Side-chain changes in a minibinder against Aeromonas preprotein translocase G

The starting design is a helical minibinder of 74 residues, modelled with its first, second and fourth helices against a largely helical face of preprotein translocase G from Aeromonas. Every structure and binding outcome described here comes from prediction, and none from measurement.

Target sequence: MTITEQCIALAHHFRLGLHVESALLLPSVVEQALQALPPEQHRDAVTIVSALLACQERHDWLGLADWLAVEFATLLATLNNCSE

Starting design: MLEKLVDAFVKSNVSSANSKKELAAVVISQARQVPAAKEILEKVEKEGGKMSREELIKNLRRVFELMFSKVLPQ

Binder helix 1 runs along target Val46, Val49, Leu53, Gln56 and Glu57, with its Phe9 also reaching target Pro27 and Val30. Helix 2 lies beside target Leu24, and helix 4 covers the target surface from Pro27 to Gln35. In the candidates below, every change is made to the binder and judged against the working design, the best version so far, which is initially the starting design.

The first candidate carries p.Ser12Thr, at a helix 1 serine that rests against target Leu53 and Gln56. The variant's predicted binding parallels that of the working design. Threonine keeps target Leu53 and trades Gln56 for Glu57, so the extra methyl group appears to fit without adding much. Ser12 stays.

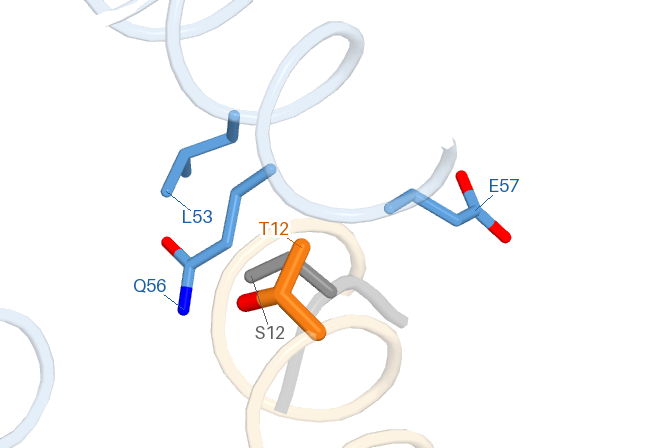
The p.Ser12Thr change beside target Leu53, Gln56 and Glu57, with the old side chain in gray, the new one in orange and target residues in blue. These views use one predicted model apiece and draw its polar contacts as dashes; some don't hold up in repeat predictions, and the text doesn't count them.

In p.Phe9Pro/p.Asn13Gly, the replaced phenylalanine contacts target Leu26, Pro27, Val30, Val49 and Leu53, while the asparagine only grazes target Gln56. Binding is predicted to be far worse than that of the working design, and the binder cannot be placed reliably. A large hydrophobic contact is gone, and both proline and glycine tend to destabilize helices; either effect could be responsible.

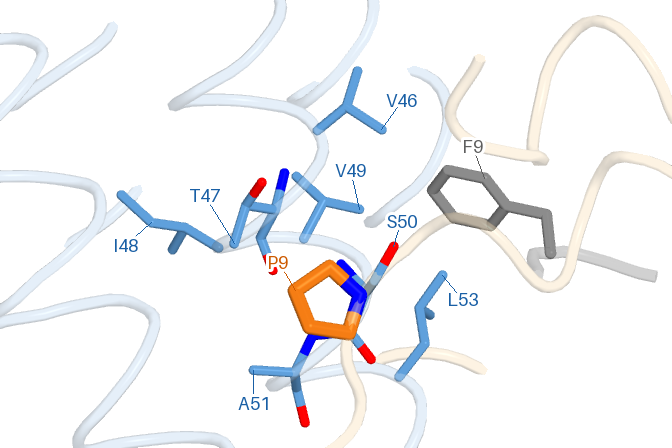
The p.Phe9Pro change overlaid on the earlier pose, near target Val46, Val49, Ser50 and Leu53.

The pair p.Val26Ala/p.Phe64Val alters a helix 2 valine that brushes target Leu24 and a helix 4 phenylalanine that lies on target Pro27. Modelled binding is greatly reduced, with no dependable arrangement of the complex. Both changes shrink hydrophobic side chains, which may loosen the binder's own packing as well as the interface. Neither is kept.

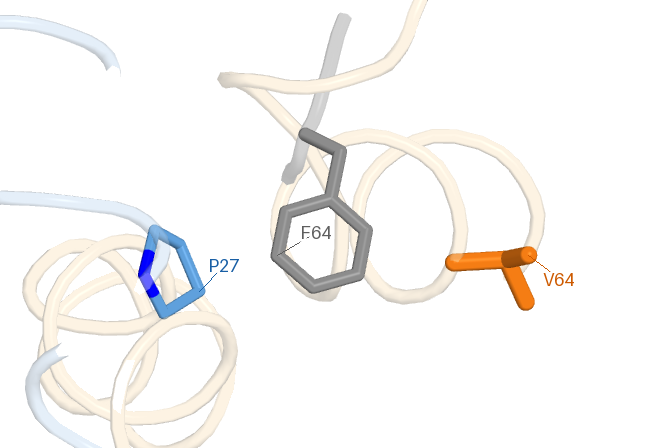
The p.Phe64Val change overlaid on the earlier pose, beside target Pro27.

With p.Lys4Glu/p.Phe9Met, the changes fall on a lysine touching target Val46 and on the phenylalanine that spans the target patch from Pro27 to Leu53. This variant outperforms the working design in predicted binding, and both changes are carried forward. Glu4 retains target Val46 and forms a salt bridge with target Arg43, while Met9 contacts target Pro27, Val30 and Leu53. An acid plausibly suits the nearby arginine better than lysine does, and flexible methionine keeps the patch covered, but their contributions cannot be separated.

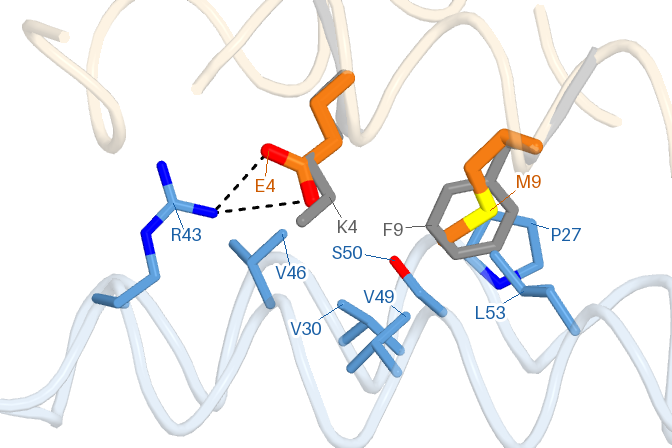
The p.Lys4Glu/p.Phe9Met changes among target Pro27, Val30, Arg43, Val46 and Leu53.

Next comes p.Met1Ser/p.Lys11Asn. In the working design, Met1 lies against target His42, Arg43 and Val46, and Lys11 makes a salt bridge with target Glu57. Computed binding is far worse, and no trustworthy pose emerges. Short polar side chains probably replace neither the methionine's packing nor the lysine's charge, and the pair is dropped.

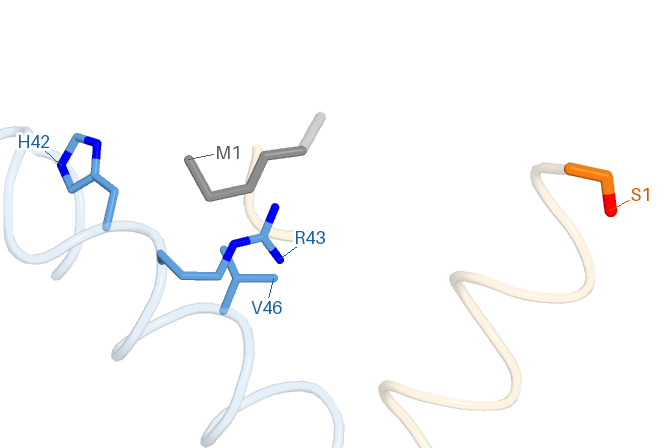
The p.Met1Ser change overlaid on the earlier pose, with target His42, Arg43 and Val46.

The candidate p.Ser12Tyr/p.Lys70Arg changes the serine beside target Leu53 and Gln56, along with a helix 4 lysine that scarcely reaches target Gln35. Predicted binding falls sharply. Tyr12 contacts target Ala23 and Gln56 but leaves Leu53, and Arg70 finds no consistent partner. Binder Ser29 also loses target Leu24, and binder Val71 loses target Glu31. The ring may be too large for position 12, nudging the binder out of place.

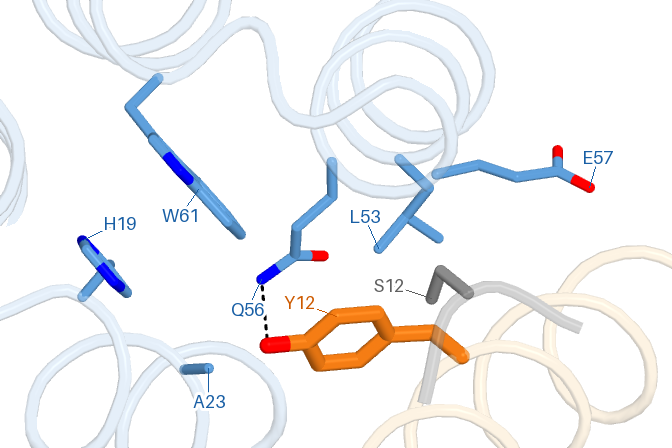
The p.Ser12Tyr change near target Ala23, Leu53, Gln56 and Glu57.

In p.Ser12Ala/p.Gln30Ile, the same serine changes together with a helix 2 glutamine that hydrogen-bonds to the backbone of target Leu24 and touches target Pro27. The variant is predicted to outperform the working design and takes its place. Ala12 keeps target Leu53 and Gln56, Ile30 only skims target Leu24 and Pro27, and binder Met67 gains target Ser28. The contacts do not readily explain the gain, since a hydrogen bond is lost. Alanine's strong preference for helices may contribute.

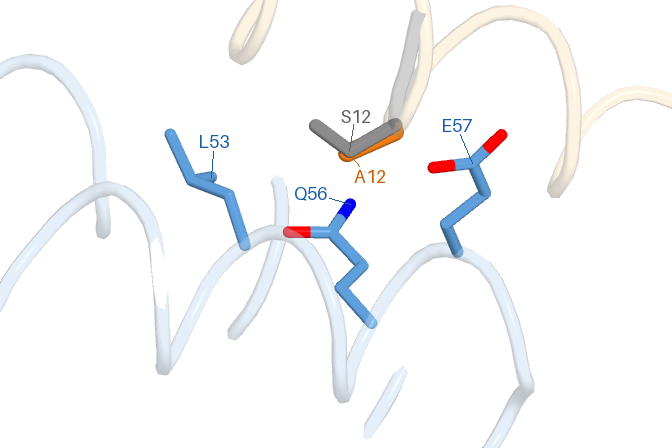
The p.Ser12Ala change beside target Leu53, Gln56 and Glu57.

The pair p.Asn13His/p.Ser29Val replaces an asparagine in faint contact with target Ala23 and Gln56 and a serine resting on target Leu24. Modelled binding is on par with that of the working design, so neither change is adopted. His13 hydrogen-bonds to the backbone of target Ala23 and meets target Pro27, while Val29 stays on target Leu24. Added contacts need not improve a design, perhaps because burying a polar group costs about as much as its new bond returns.

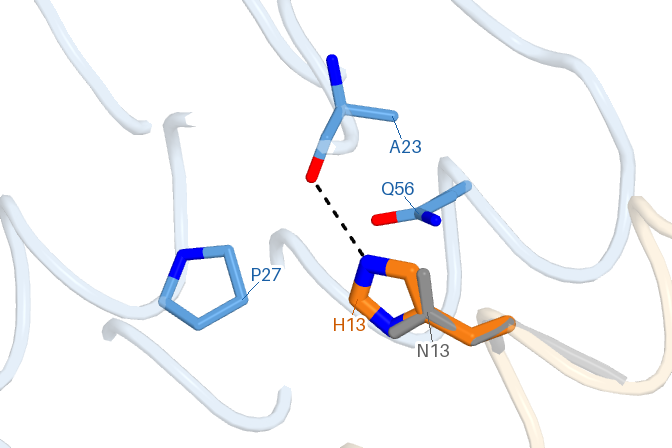
The p.Asn13His change with target Ala23, Pro27 and Gln56.

The single change p.Phe64Pro replaces the helix 4 ring that lies on target Pro27. Predicted binding is greatly reduced. Pro64 makes no lasting target contact, and the interface shifts: binder Ser15, Gln33 and Leu72 gain contacts, while binder Met9, Val26 and Met67 lose target Val30, Leu24 and Ser28, respectively. Losing the ring and straining the helix with proline are both likely causes. Phe64 stays.

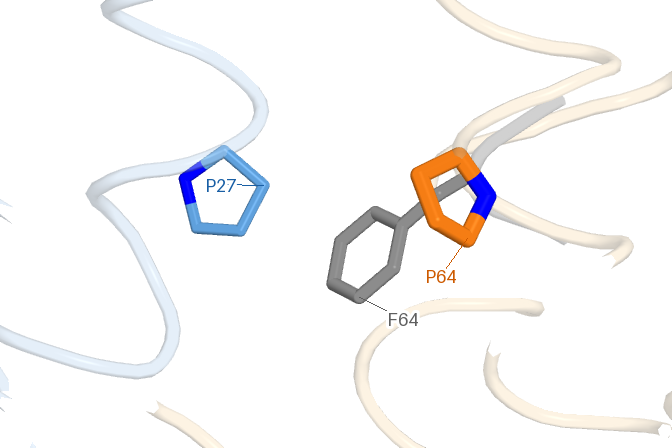
The p.Phe64Pro change beside target Pro27.

Another single change, p.Leu5Gln, concerns the helix 1 leucine that touches target Val49. The variant underperforms the working design by a wide margin in computed binding. Gln5 contacts target Val46 and hydrogen-bonds to target Ser50, and binder Lys11 gains a salt bridge with target Glu57. However, binder Met1 loses target His42 and Arg43, and binder Glu4 loses target Val46. A polar amide in this hydrophobic spot seems to unsettle the binder's amino terminus, and Leu5 is retained.

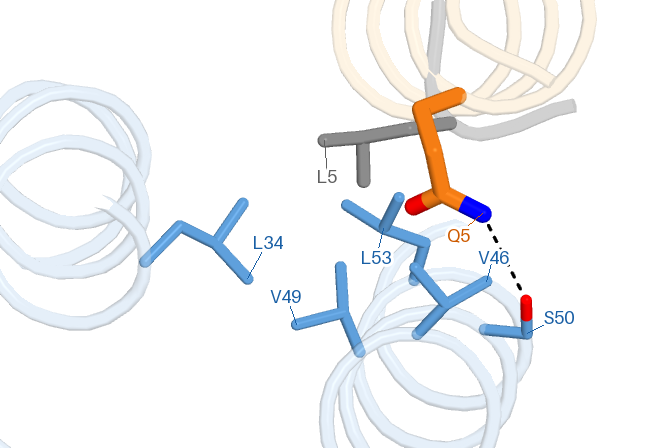
The p.Leu5Gln change among target Leu34, Val46, Val49, Ser50 and Leu53.

Farther along helix 1, p.Ser16Leu replaces a serine that only brushes target Gln56, His59 and Trp61. Predicted binding is better than that of the working design, and the change is carried forward. Leu16 packs against target Ala23, Leu24 and Gln56, while binder Ala12 and Ser15 each gain a hydrogen bond with target Gln56. Here the gain belongs to one change, probably because leucine reaches nonpolar surface that serine cannot and steadies the neighbouring turn of helix.

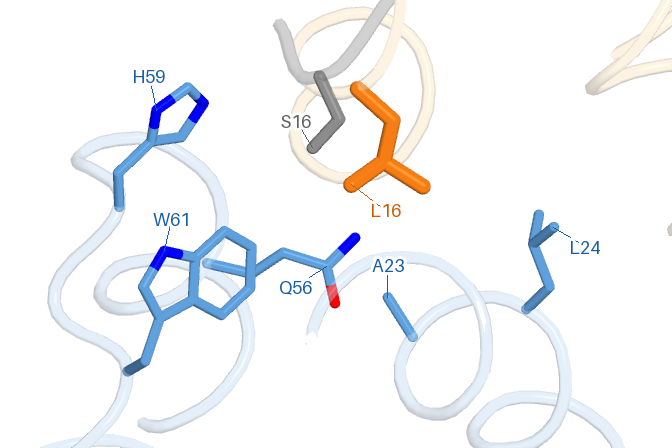
The p.Ser16Leu change with target Ala23, Leu24, Gln56, His59 and Trp61.

The candidate p.Leu5Trp/p.Val71Lys alters the leucine on target Val49 and a helix 4 valine on target Leu34 and Gln35. Modelled binding drops steeply. Trp5 reaches target Val30, Leu34, Val46 and Val49, but binder Met1 loses target His42, Arg43 and Val46, and Lys71 keeps only target Gln35. The bulky indole may displace the amino terminus, while the lysine gives up a hydrophobic contact. Neither is kept.

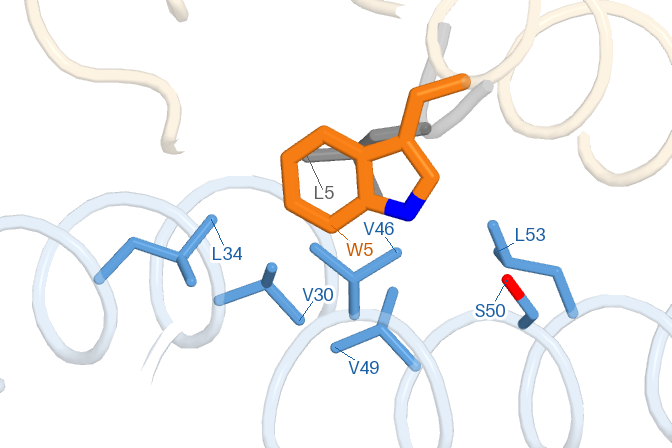
The p.Leu5Trp change among target Val30, Leu34, Val46 and Val49.

In p.Lys11Arg/p.Ile30Asn, the lysine being replaced now makes only slight contact with target Glu57, and the isoleucine rests on target Leu24. The variant's predicted binding parallels that of the working design, which is retained. Arg11 forms a salt bridge with target Glu57, whereas Asn30 merely grazes target Leu24 and Pro27. Binder Leu16 loses target Gln56, and binder Met67 loses target Ser28. Gains and losses may cancel, or both positions may simply be tolerant.

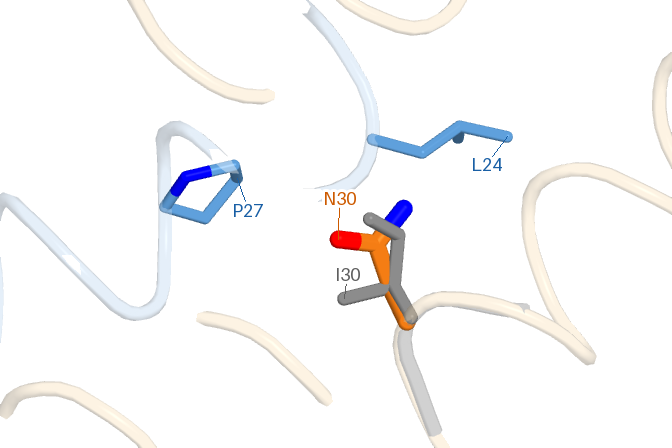
The p.Ile30Asn change beside target Leu24 and Pro27.

The pair p.Phe64Asn/p.Leu72Phe changes the ring on target Pro27 and a loop leucine that touches target Leu34 and His42. Binding is computed to be worse than that of the working design. Asn64 hardly reaches target Pro27, and Phe72 holds target His42 but not Leu34. Thinner hydrophobic packing at either site could account for this, and the pair is set aside.

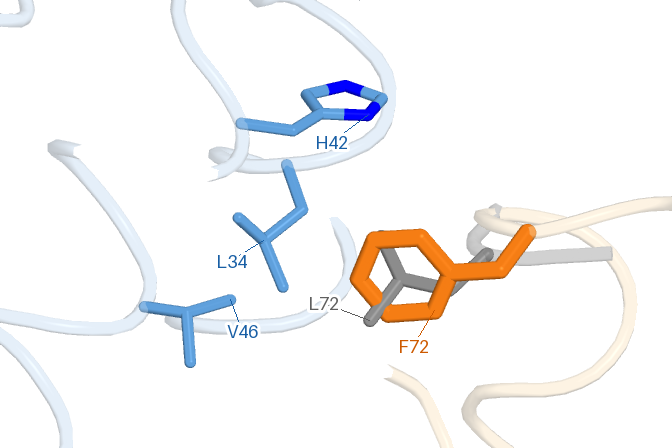
The p.Leu72Phe change near target Leu34, His42 and Val46.

With p.Met9Asp/p.Leu72Met, that loop leucine changes alongside the methionine covering target Pro27, Val30 and Leu53. Predicted binding is greatly reduced, and the binder finds no reliable position. Aspartate is the likelier cause, because burying a charge against nonpolar side chains is costly, although this pair does not isolate it.

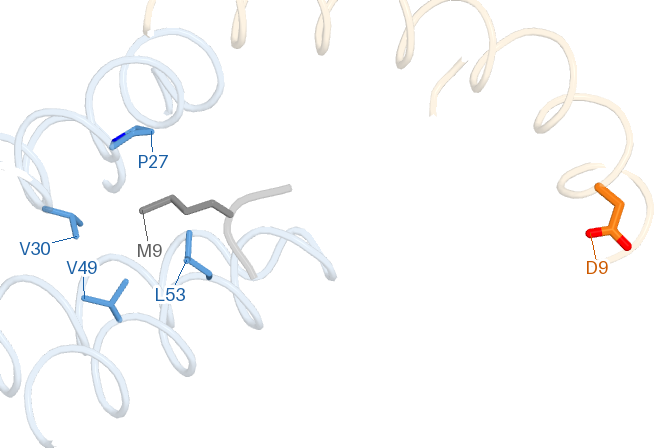
The p.Met9Asp change overlaid on the earlier pose, with target Pro27, Val30, Val49 and Leu53.

The candidate p.Lys11Tyr/p.Met67Gly replaces the lysine near target Glu57 and a helix 4 methionine lying across target Pro27, Ser28 and Glu31. The variant falls far short of the working design in predicted binding, with no well-defined complex. Glycine removes the methionine's packing surface and may weaken the helix, though the tyrosine could also play a part.

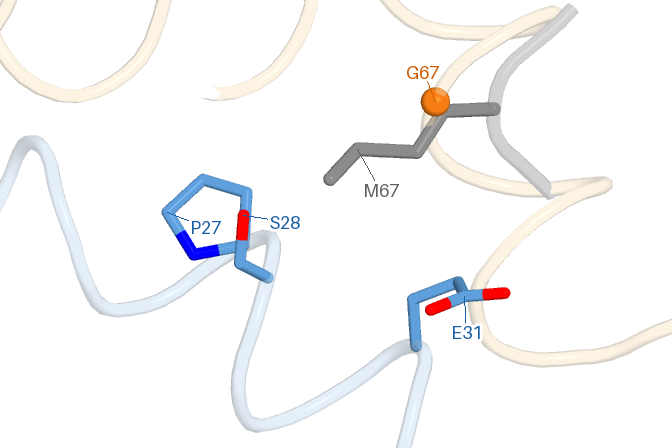
The p.Met67Gly change overlaid on the earlier pose, beside target Pro27, Ser28 and Glu31.

In p.Leu5Val/p.Ala12Ile, the changes affect the leucine on target Val49 and the alanine that sits against target Leu53 and Gln56, hydrogen-bonding to the latter through its backbone. Modelled binding is far worse than that of the working design. Val5 touches target Val46 instead of Val49, and Ile12 keeps the packing but not the hydrogen bond. Binder Met9 shifts from target Val30 and Leu53 toward Leu26. Both new residues branch close to the backbone, which may alter how helix 1 seats, and neither is adopted.

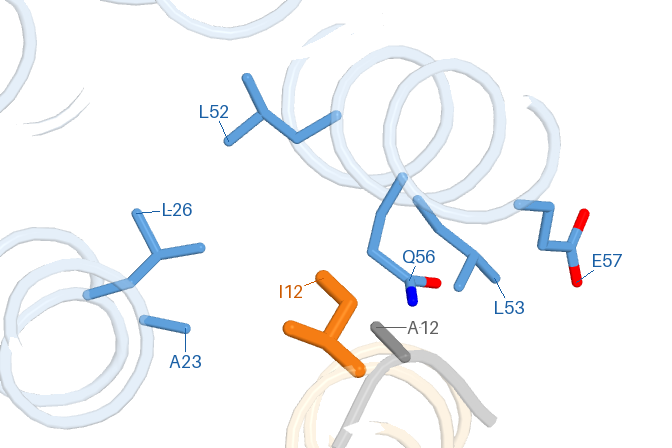
The p.Ala12Ile change among target Ala23, Leu26, Leu53, Gln56 and Glu57.

The best design overall carries p.Lys4Glu/p.Phe9Met/p.Ser12Ala/p.Ser16Leu/p.Gln30Ile, and its predicted binding is far better than that of the starting design, with a confidently modelled interface.

Final design: MLEELVDAMVKANVSLANSKKELAAVVISIARQVPAAKEILEKVEKEGGKMSREELIKNLRRVFELMFSKVLPQ

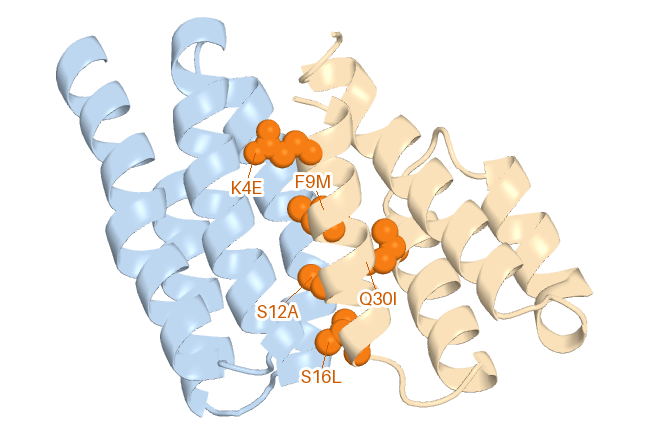
The whole final complex, with the target in pale blue, the binder in pale orange and the side chains that differ from the start as orange spheres.

Against this target, the predictions favor hydrophobic side chains of well-matched size. Along the binder's first helix and amino terminus, these are Met1 by target His42, Arg43 and Val46, Leu5 on target Val49, Met9 over target Pro27, Val30 and Leu53, and Leu16 on target Ala23 and Leu24. The two leucines have the clearest support, each coming from a single change. An acid at binder position 4, facing target Arg43, and a small residue at position 12 are also favored, although that evidence comes from paired changes. On the other side of the interface, binder Phe64, Met67, Val71, Leu72 and the unvaried Phe68 supply nonpolar cover from target Pro27 to His42.

The predictions argue against proline or glycine in the contacting helices, a charge at binder position 9, bulk at position 12, polar or differently sized residues at position 5, and smaller side chains at positions 1, 64 and 67. Binder positions 11, 13, 29 and 30 appear to allow some variation. A new hydrogen bond or salt bridge is not enough in itself to improve predicted binding, particularly when it comes at the expense of hydrophobic packing.